Minibinder mutations against an SH3b domain-containing protein

The binder covers a surface made mostly of beta strands and their adjoining loops on an SH3b domain-containing protein from unclassified Elusimicrobiota. A hydrophobic patch around a tryptophan lies there beside a cluster of aspartates and glutamates. All structures and changes in binding described here are computed predictions, not measurements.

Target sequence: MNIKIFILAFMLPMQAFAAEDMLSVAAQRANVRSGPGTDFDILWEASKLYPLEVVERKGNWVMVSDYERDEGWIYKTLLSNTPTIVVVTQKANIRQGPGTEYESAWVVDKEYSLKVLDTSGDWLKITDEDGLSGWIHKSVTWGFTDQPLVEKDEAY

Starting binder, 67 residues: MSALLRWAKEEGLWRNFREGHARLKEEIRRREPGLSEPSVERQAQILYKQARREVAAERAAREERRQ

This is the structural model for those sequences.
Amino acid sequence: MNIKIFILAFMLPMQAFAAEDMLSVAAQRANVRSGPGTDFDILWEASKLYPLEVVERKGNWVMVSDYERDEGWIYKTLLSNTPTIVVVTQKANIRQGPGTEYESAWVVDKEYSLKVLDTSGDWLKITDEDGLSGWIHKSVTWGFTDQPLVEKDEAY
Amino acid sequence: MSALLRWAKEEGLWRNFREGHARLKEEIRRREPGLSEPSVERQAQILYKQARREVAAERAAREERRQ
């Protein structure tokens, strides 16, 4: 009756979007190189928290792509599974709560990278790693948030 | 940003990352002396990548015309 349907339903879609598809820069700076080795030219440099899509892996080197499709190779120990986003609009509001009714605490520029702490609907709670946190709308960002943040409801 | 991008391309900053990126940050600081260092870094990253992309596209177009 239904065994084949169950197997097919869970195998394919979830596997394609796991944490291995996205990484973020853990080092202060990471060289993005033209090939998988230190003898390849540096094409550009990604800063800490910058989110990246994994395209290919070769030994200790990871081929990545950013939101603008700038590709290259990064040494894998410079990367992390930490969920992060980058601002892709010219400016973005960082608000005091998850909604446009909350005041903007500050405005950040394009390519500002932020660690994701929590989600609420289409809003992300984020930090710049200096202890400051706020809320940003998903639509002005690119990155990943697929590590589940469990809401604290049982401690009450 | 348009004028700074044109300058970066004309100066050939994209040819050597370490030297070119450093010169770009210096010019950003000169033009906007109130910017924080993280903001300088972000602008330099945007501009450096964009300069590389545009030069690559211009080279490809030039090569196509020669055929």

At the start, F17 on binder helix 2 rests against target I42, W44 and E45. Helix 3 supplies most of the remaining interface: its R42, Q45 and I46 gather around target E111, while its K49 and R53 reach target E68 and D70. Each round mutates the current lead, the best binder design so far, and is compared with it.

Round 1. K25Q/K49M is a far poorer predicted binder than the starting design, which remains the current lead. Binder K49 lies against target W44, hydrogen-bonds to Y50 and forms salt bridges with D66, E68, D70 and E111. The variant cannot be placed reliably on the target. Losing that charged network probably outweighs any relief of repulsion between binder K25 and target R29, though the mutations are not tested separately.

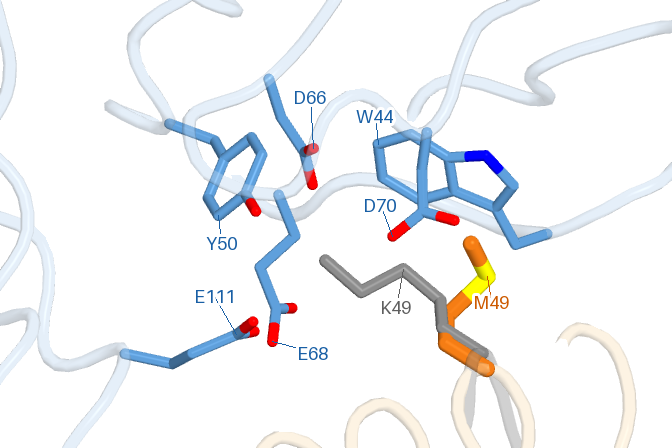
K49M on the earlier pose, with the old side chain gray, the new one orange and target W44, Y50, D66, E68, D70 and E111 blue. In every panel, a dashed line is a polar contact in that particular model; the description keeps to bonds found in a majority of the models.

Round 2. Q45R outperforms the starting design in silico and becomes the current lead. On helix 3, glutamine offers a hydrogen bond to target E111. Arginine makes a salt bridge there instead, hydrogen-bonds to target S47 and lies against W44 and Y50. Its long side chain and flat, positive tip appear to suit a site that is both aromatic and acidic.

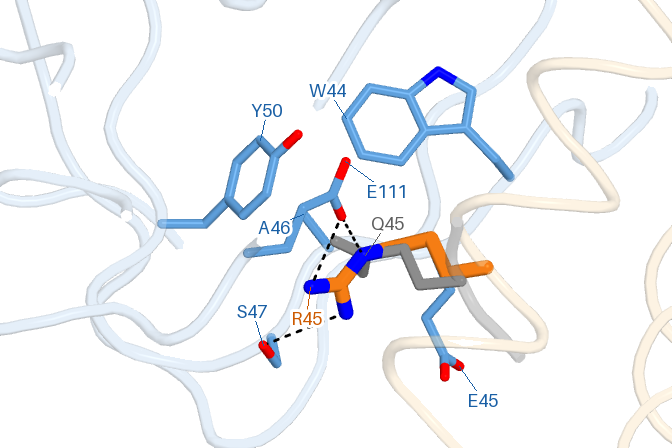
Q45R with target W44, E45, A46, S47, Y50 and E111.

Round 3. F17Y/K49I is predicted to impair binding severely and is dropped. Tyrosine adds a hydroxyl to the ring covering target I42, L43, W44 and E45, while the short, branched isoleucine cannot reproduce the salt bridges of binder K49. No dependable complex emerges. The lost charge is a likely cause, but either mutation could contribute.

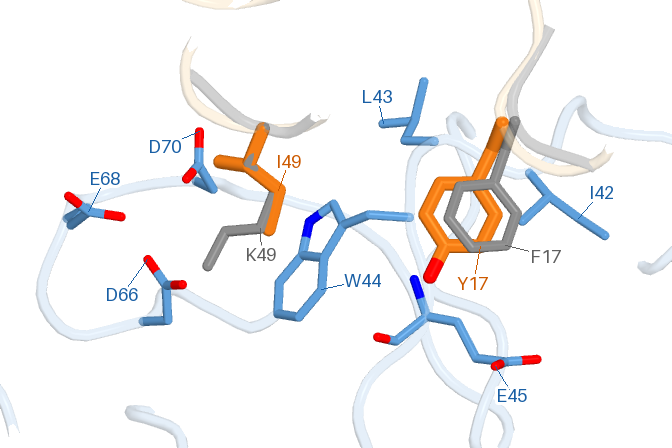
K49I and F17Y on the earlier pose, with target I42, L43, W44, E45, D66, E68 and D70.

Round 4. E41K/I46N underperforms heavily in silico, leaving the current lead unchanged. Binder E41 sits near the like-charged target E45, and binder I46 makes nonpolar contact with target K110 and E111. The variant's placement is uncertain. Asparagine may give up that packing, and lysine may be repelled by target R29, which pairs with E41 in the starting design.

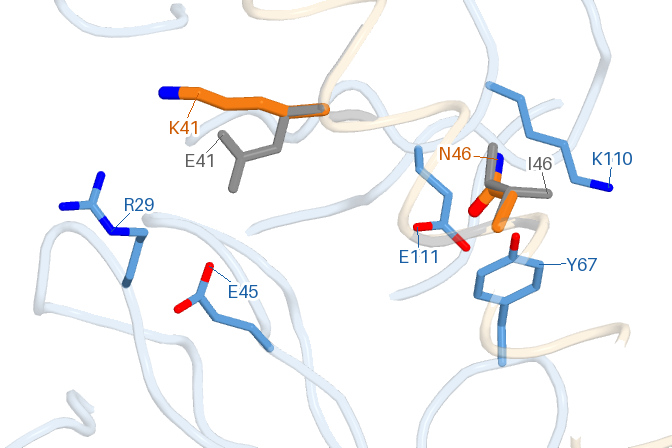
I46N and E41K on the earlier pose, beside target R29, E45, Y67, K110 and E111.

Round 5. R15E/R30E is predicted to be helpful, and both mutations are carried forward. Neither binder position 15, in a loop, nor 30, on helix 2, holds a stable contact with the target before or after. Elsewhere, binder R45 gains a hydrogen bond to the backbone of target E111, and binder R42 loses a salt bridge to target D109. These shifts do not clearly explain the gain.

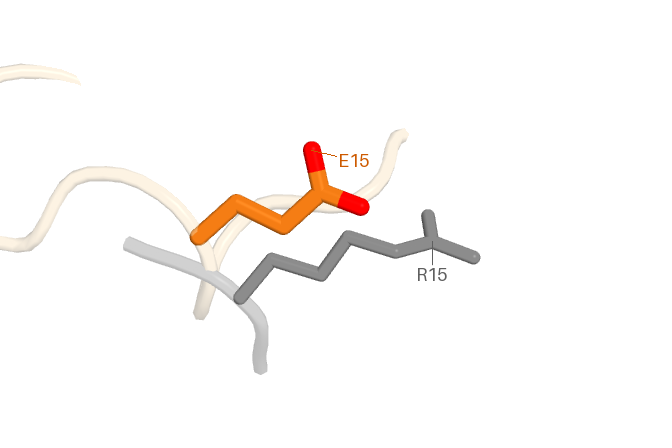
R15E, with no target residue near enough to be drawn.

Round 6. H21F gives a better predicted binder and joins the current lead. Histidine and phenylalanine alike only graze target E45 from helix 2, although binder R42 recovers its salt bridge with target D109. Direct contacts explain little here; the more hydrophobic ring may help the binder's helices settle together.

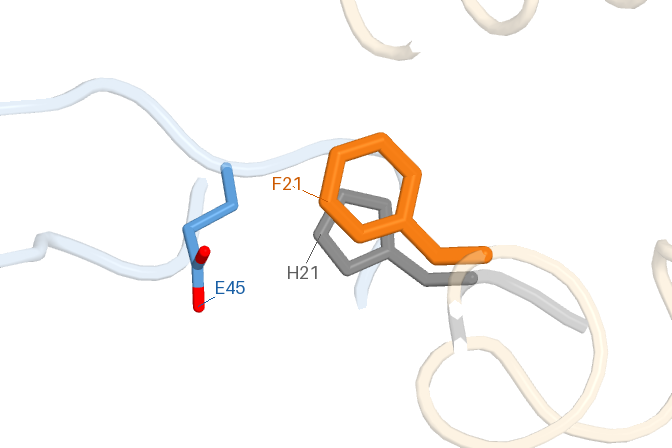
H21F beside target E45.

Round 7. S39N/R45Y is predicted to be very harmful and is not kept. Binder S39 only brushes target D109, whereas R45 engages target W44, S47, Y50 and E111. Modelling finds no convincing bound arrangement for the variant. Tyrosine can pack against rings but cannot form the salt bridge, making it the likelier, though unproven, cause.

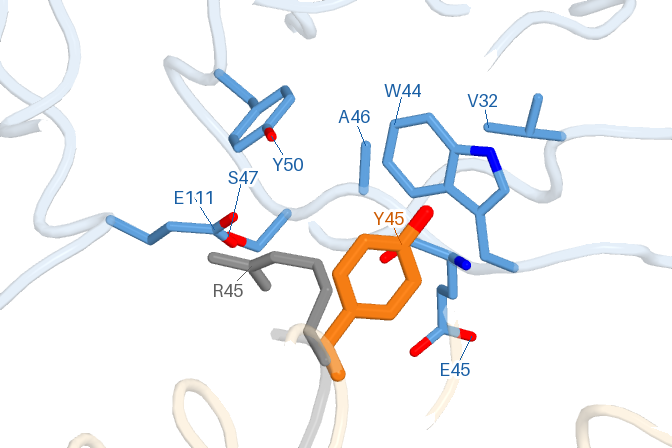
R45Y on the earlier pose, among target residues including W44, S47, Y50 and E111.

Round 8. With F17A/K49E, the design is a much poorer predicted binder, and the current lead stands. Alanine removes the ring that covers target I42, W44 and E45. Glutamate puts a negative charge where lysine pairs with target D66, E68 and E111. The variant has no trustworthy placement, plausibly through both lost packing and repulsion.

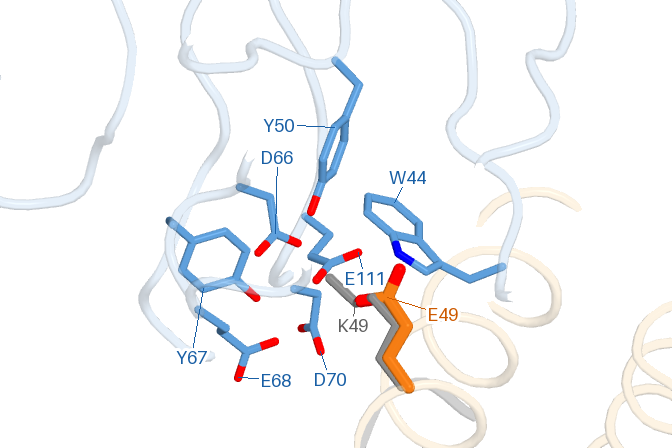
K49E on the earlier pose, with target residues including W44, Y50, D66, E68, D70 and E111.

Round 9. F17Q/R53K underperforms by a wide margin in silico and is discarded. Glutamine keeps no lasting hold on the hydrophobic patch. Lysine retains arginine's salt bridge to target E68 but not the one to D70, and binder K49 loses target W44 and Y50. Binder F21 and K25 pick up contacts around target E45, suggesting a shifted fit that does not make up for the losses.

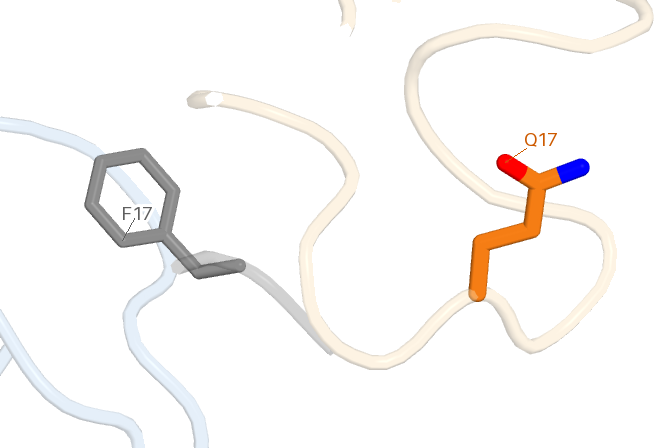
F17Q, with the old binder laid onto the new pose and no target residue within drawing range.

Round 10. R45N is predicted to impair binding, so arginine stays. The short, neutral asparagine only skims target E45, S47 and E111, giving up the aromatic packing, hydrogen bond and salt bridge. Binder K49 also loses its pairing with target E68. Together with round 2, this suggests that position 45 benefits from reach and positive charge.

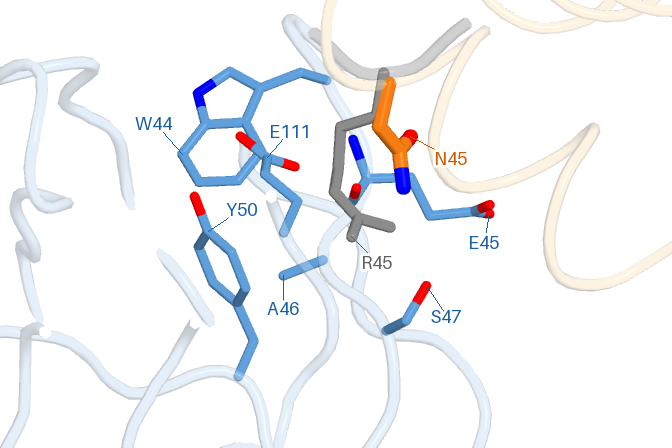
R45N with target W44, E45, A46, S47, Y50 and E111.

Round 11. R53E is predicted to be severely harmful and is rejected. From helix 3, arginine lies against target E68 and D70 and forms salt bridges with them. Glutamate would face those acids with a like charge, which probably explains why this mutation alone leaves the binder without a well-defined position.

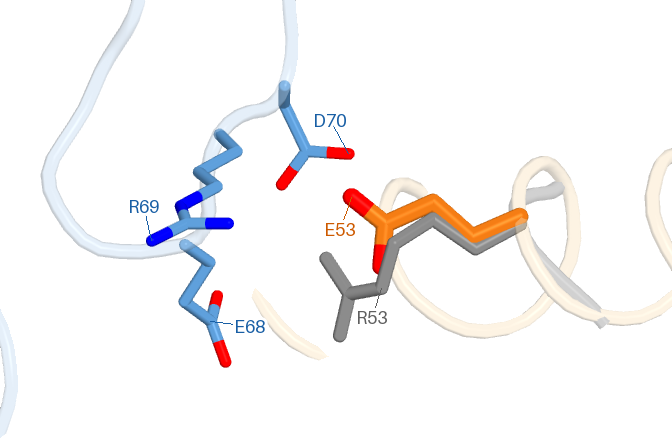
R53E on the earlier pose, next to target E68, R69 and D70.

Round 12. R42E/R45K yields a far poorer predicted binder, and neither mutation is retained. Binder R42 pairs with target D109 and leans on E111 and Y112, so glutamate there would probably be repelled. Lysine at 45 keeps the charge but lacks arginine's flat group for packing against target W44 and Y50. No reliable complex is obtained, and the two effects cannot be separated.

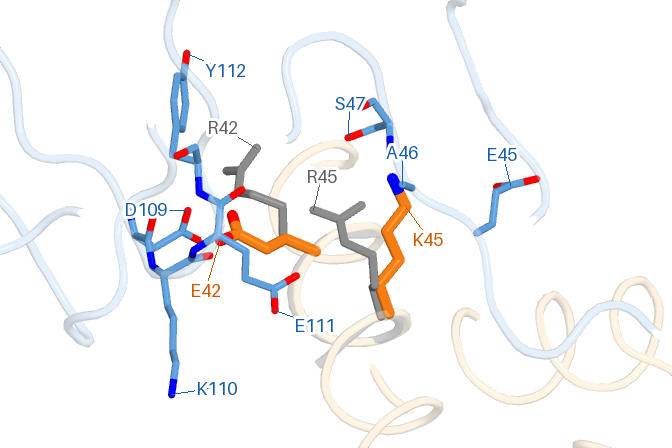
R45K and R42E on the earlier pose, with target residues including S47, D109, E111 and Y112.

Round 13. F21E strongly underperforms the current lead in silico and is set aside. Where phenylalanine makes only glancing contact with target E45, glutamate gains a salt bridge to target R29 but brings its own negative charge close to E45. That repulsion, or the loss of hydrophobic bulk, may cost more than the new pair returns.

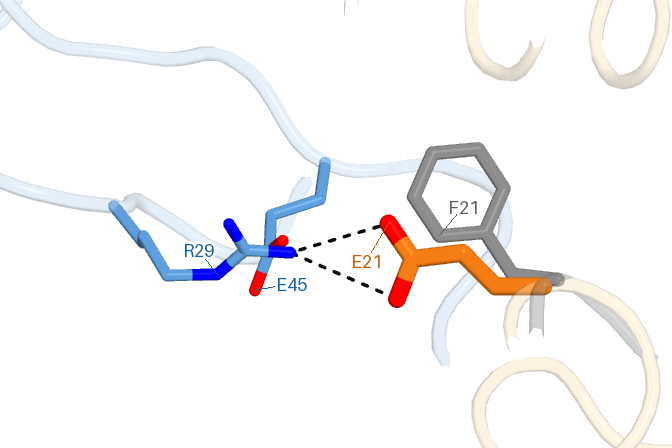
F21E with target R29 and E45.

Round 14. K49R/A56L is predicted to improve binding, and the variant becomes the current lead. Arginine preserves lysine's contacts with target W44, Y50, D66, D70 and E111, exchanging a salt bridge to E68 for one to D70. Binder position 56, on helix 3, makes no persistent target contact as either residue. Target L43 now meets binder F17 instead of R52. The gain could come from either mutation or both.

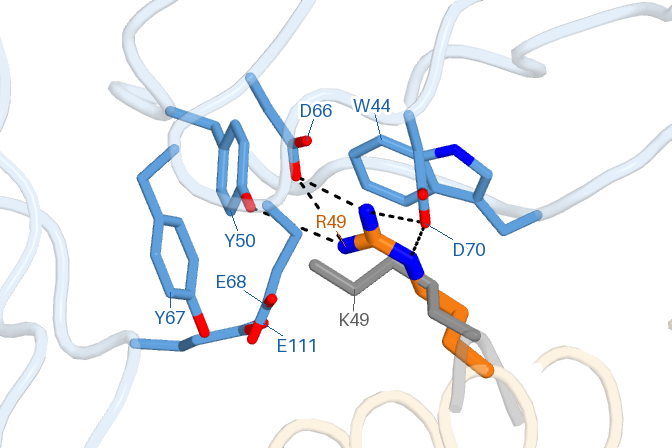
K49R among target W44, Y50, D66, Y67, E68, D70 and E111.

Round 15. F17Y/R42N is a poorer predicted binder and is not carried forward. Tyrosine still covers target L43, W44 and E45 but loses I42. Asparagine stays against target E111 and hydrogen-bonds to the K110 backbone, but gives up the D109 salt bridge and Y112 packing. A new hydrogen bond from binder S39 to target D109 apparently does not compensate.

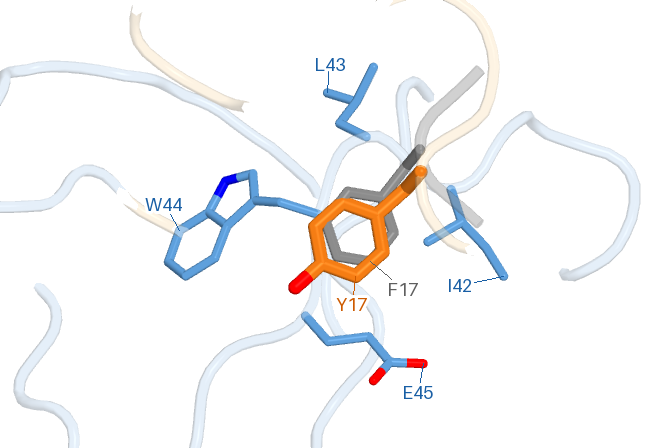
F17Y with target I42, L43, W44 and E45.

Round 16. F17I/R53N is predicted to impair binding greatly, so the current lead holds. Isoleucine replaces the broad ring on the patch around target W44 with a branched shape, and asparagine cannot keep arginine's salt bridge to target D70. How the variant would sit is unresolved, and both losses may matter.

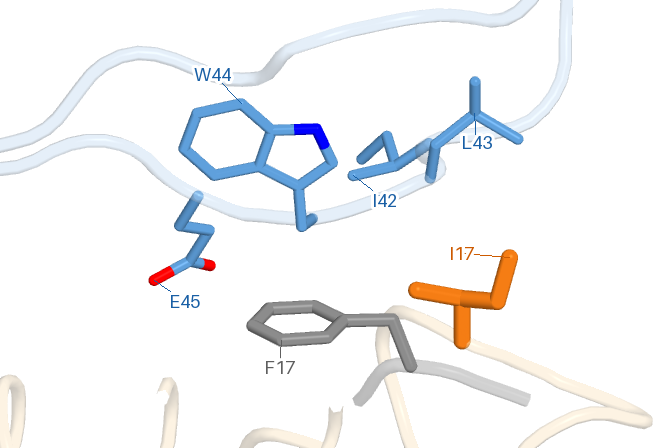
F17I with target I42, L43, W44 and E45.

Round 17. R49F underperforms drastically in silico and is dropped. Phenylalanine might pack against target W44 as arginine does, but it can neither hydrogen-bond to Y50 nor pair with D66, D70 and E111. No credible binding mode is found. As a lone mutation, it gives the clearest evidence that hydrophobic bulk cannot replace the positive residue here.

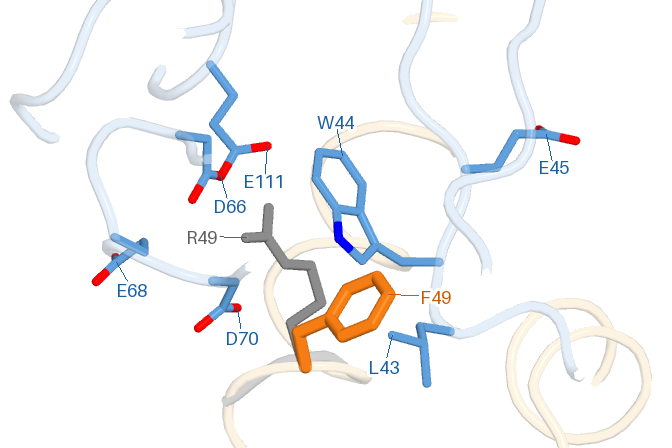
R49F on the earlier pose, with target residues including W44, D66, E68, D70 and E111.

Round 18. R49K/L56E is predicted to be harmful, and the current lead keeps R49 and L56. Lysine holds all of arginine's target partners and adds a salt bridge to E68, while binder position 56 still has no steady partner. Target L43 passes from binder F17 back to R52, reversing the shift of round 14. The contacts offer no clear cause, and positions 49 and 56 again change together.

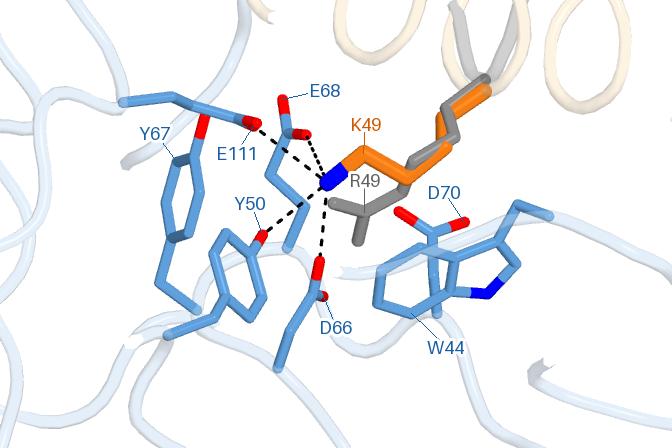
R49K, with the old binder laid onto the new pose, near target residues including W44, Y50, D66, E68, D70 and E111.

Round 19. F21Y/R42Q makes a much poorer predicted binder and is not adopted. Tyrosine, like phenylalanine, hardly reaches target E45. Glutamine loses arginine's hold on target D109 and E111 and only brushes Y112. Binder R45 also leaves target W44 and Y50 for E45, and binder F17 loses target L43. Weaker anchoring at 42 may let the interface slip, although F21Y could contribute.

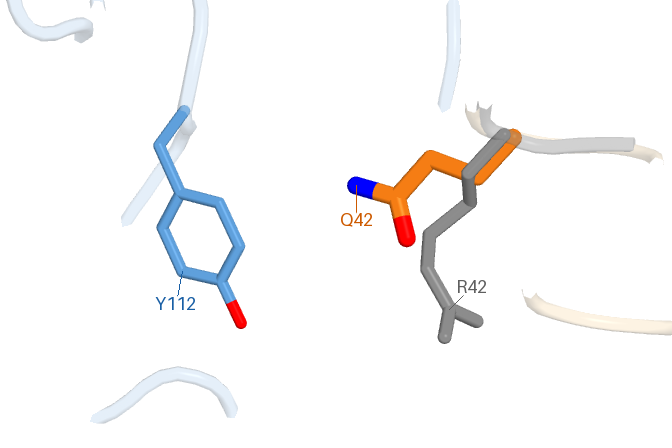
R42Q beside target Y112, with the old binder laid onto the new pose.

The best design overall is the one from round 14, carrying R15E/H21F/R30E/Q45R/K49R/A56L. It is a far better predicted binder than the start, and its interface is modelled with confidence.

Final binder: MSALLRWAKEEGLWENFREGFARLKEEIREREPGLSEPSVERQARILYRQARREVLAERAAREERRQ

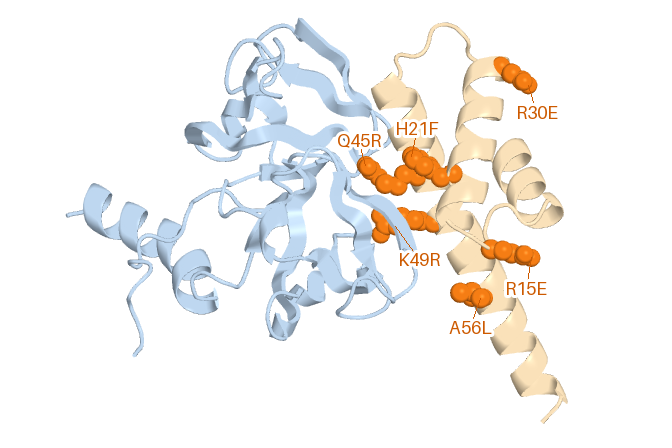
The whole final complex, with the target pale blue, the binder pale orange and side chains that differ from the start as orange spheres.

Against this target, the predictions favor a helix that presents long, positive side chains to the acidic surface. Binder R42 pairs with target D109, R45 with E111, R49 with D66, D70 and E111, and R53 with D70. R45 and R49 also lie against target W44 and engage Y50, combining charge with aromatic contact. Arginine is favored over glutamine and asparagine at 45. Position 49 accommodates lysine or arginine, with arginine ahead only in company with L56.

On helix 2, the predictions favor phenylalanine at 17, covering target I42 through E45, although every replacement there comes with a second mutation. Phenylalanine is also favored at 21, despite little direct contact. In the final model, binder I46 adds packing against target K110 and E111, binder E41 pairs with target R29, and the unmutated binder R18 reaches target N31 and E45. Away from the interface, glutamates at binder positions 15 and 30 are predicted to help as a pair.

The clearest things to avoid are an acid at binder position 53 or 21, a nonpolar residue at 49 and a short, neutral one at 45. Paired mutations also argue against removing the positive charge at 42 or the aromatic ring at 17.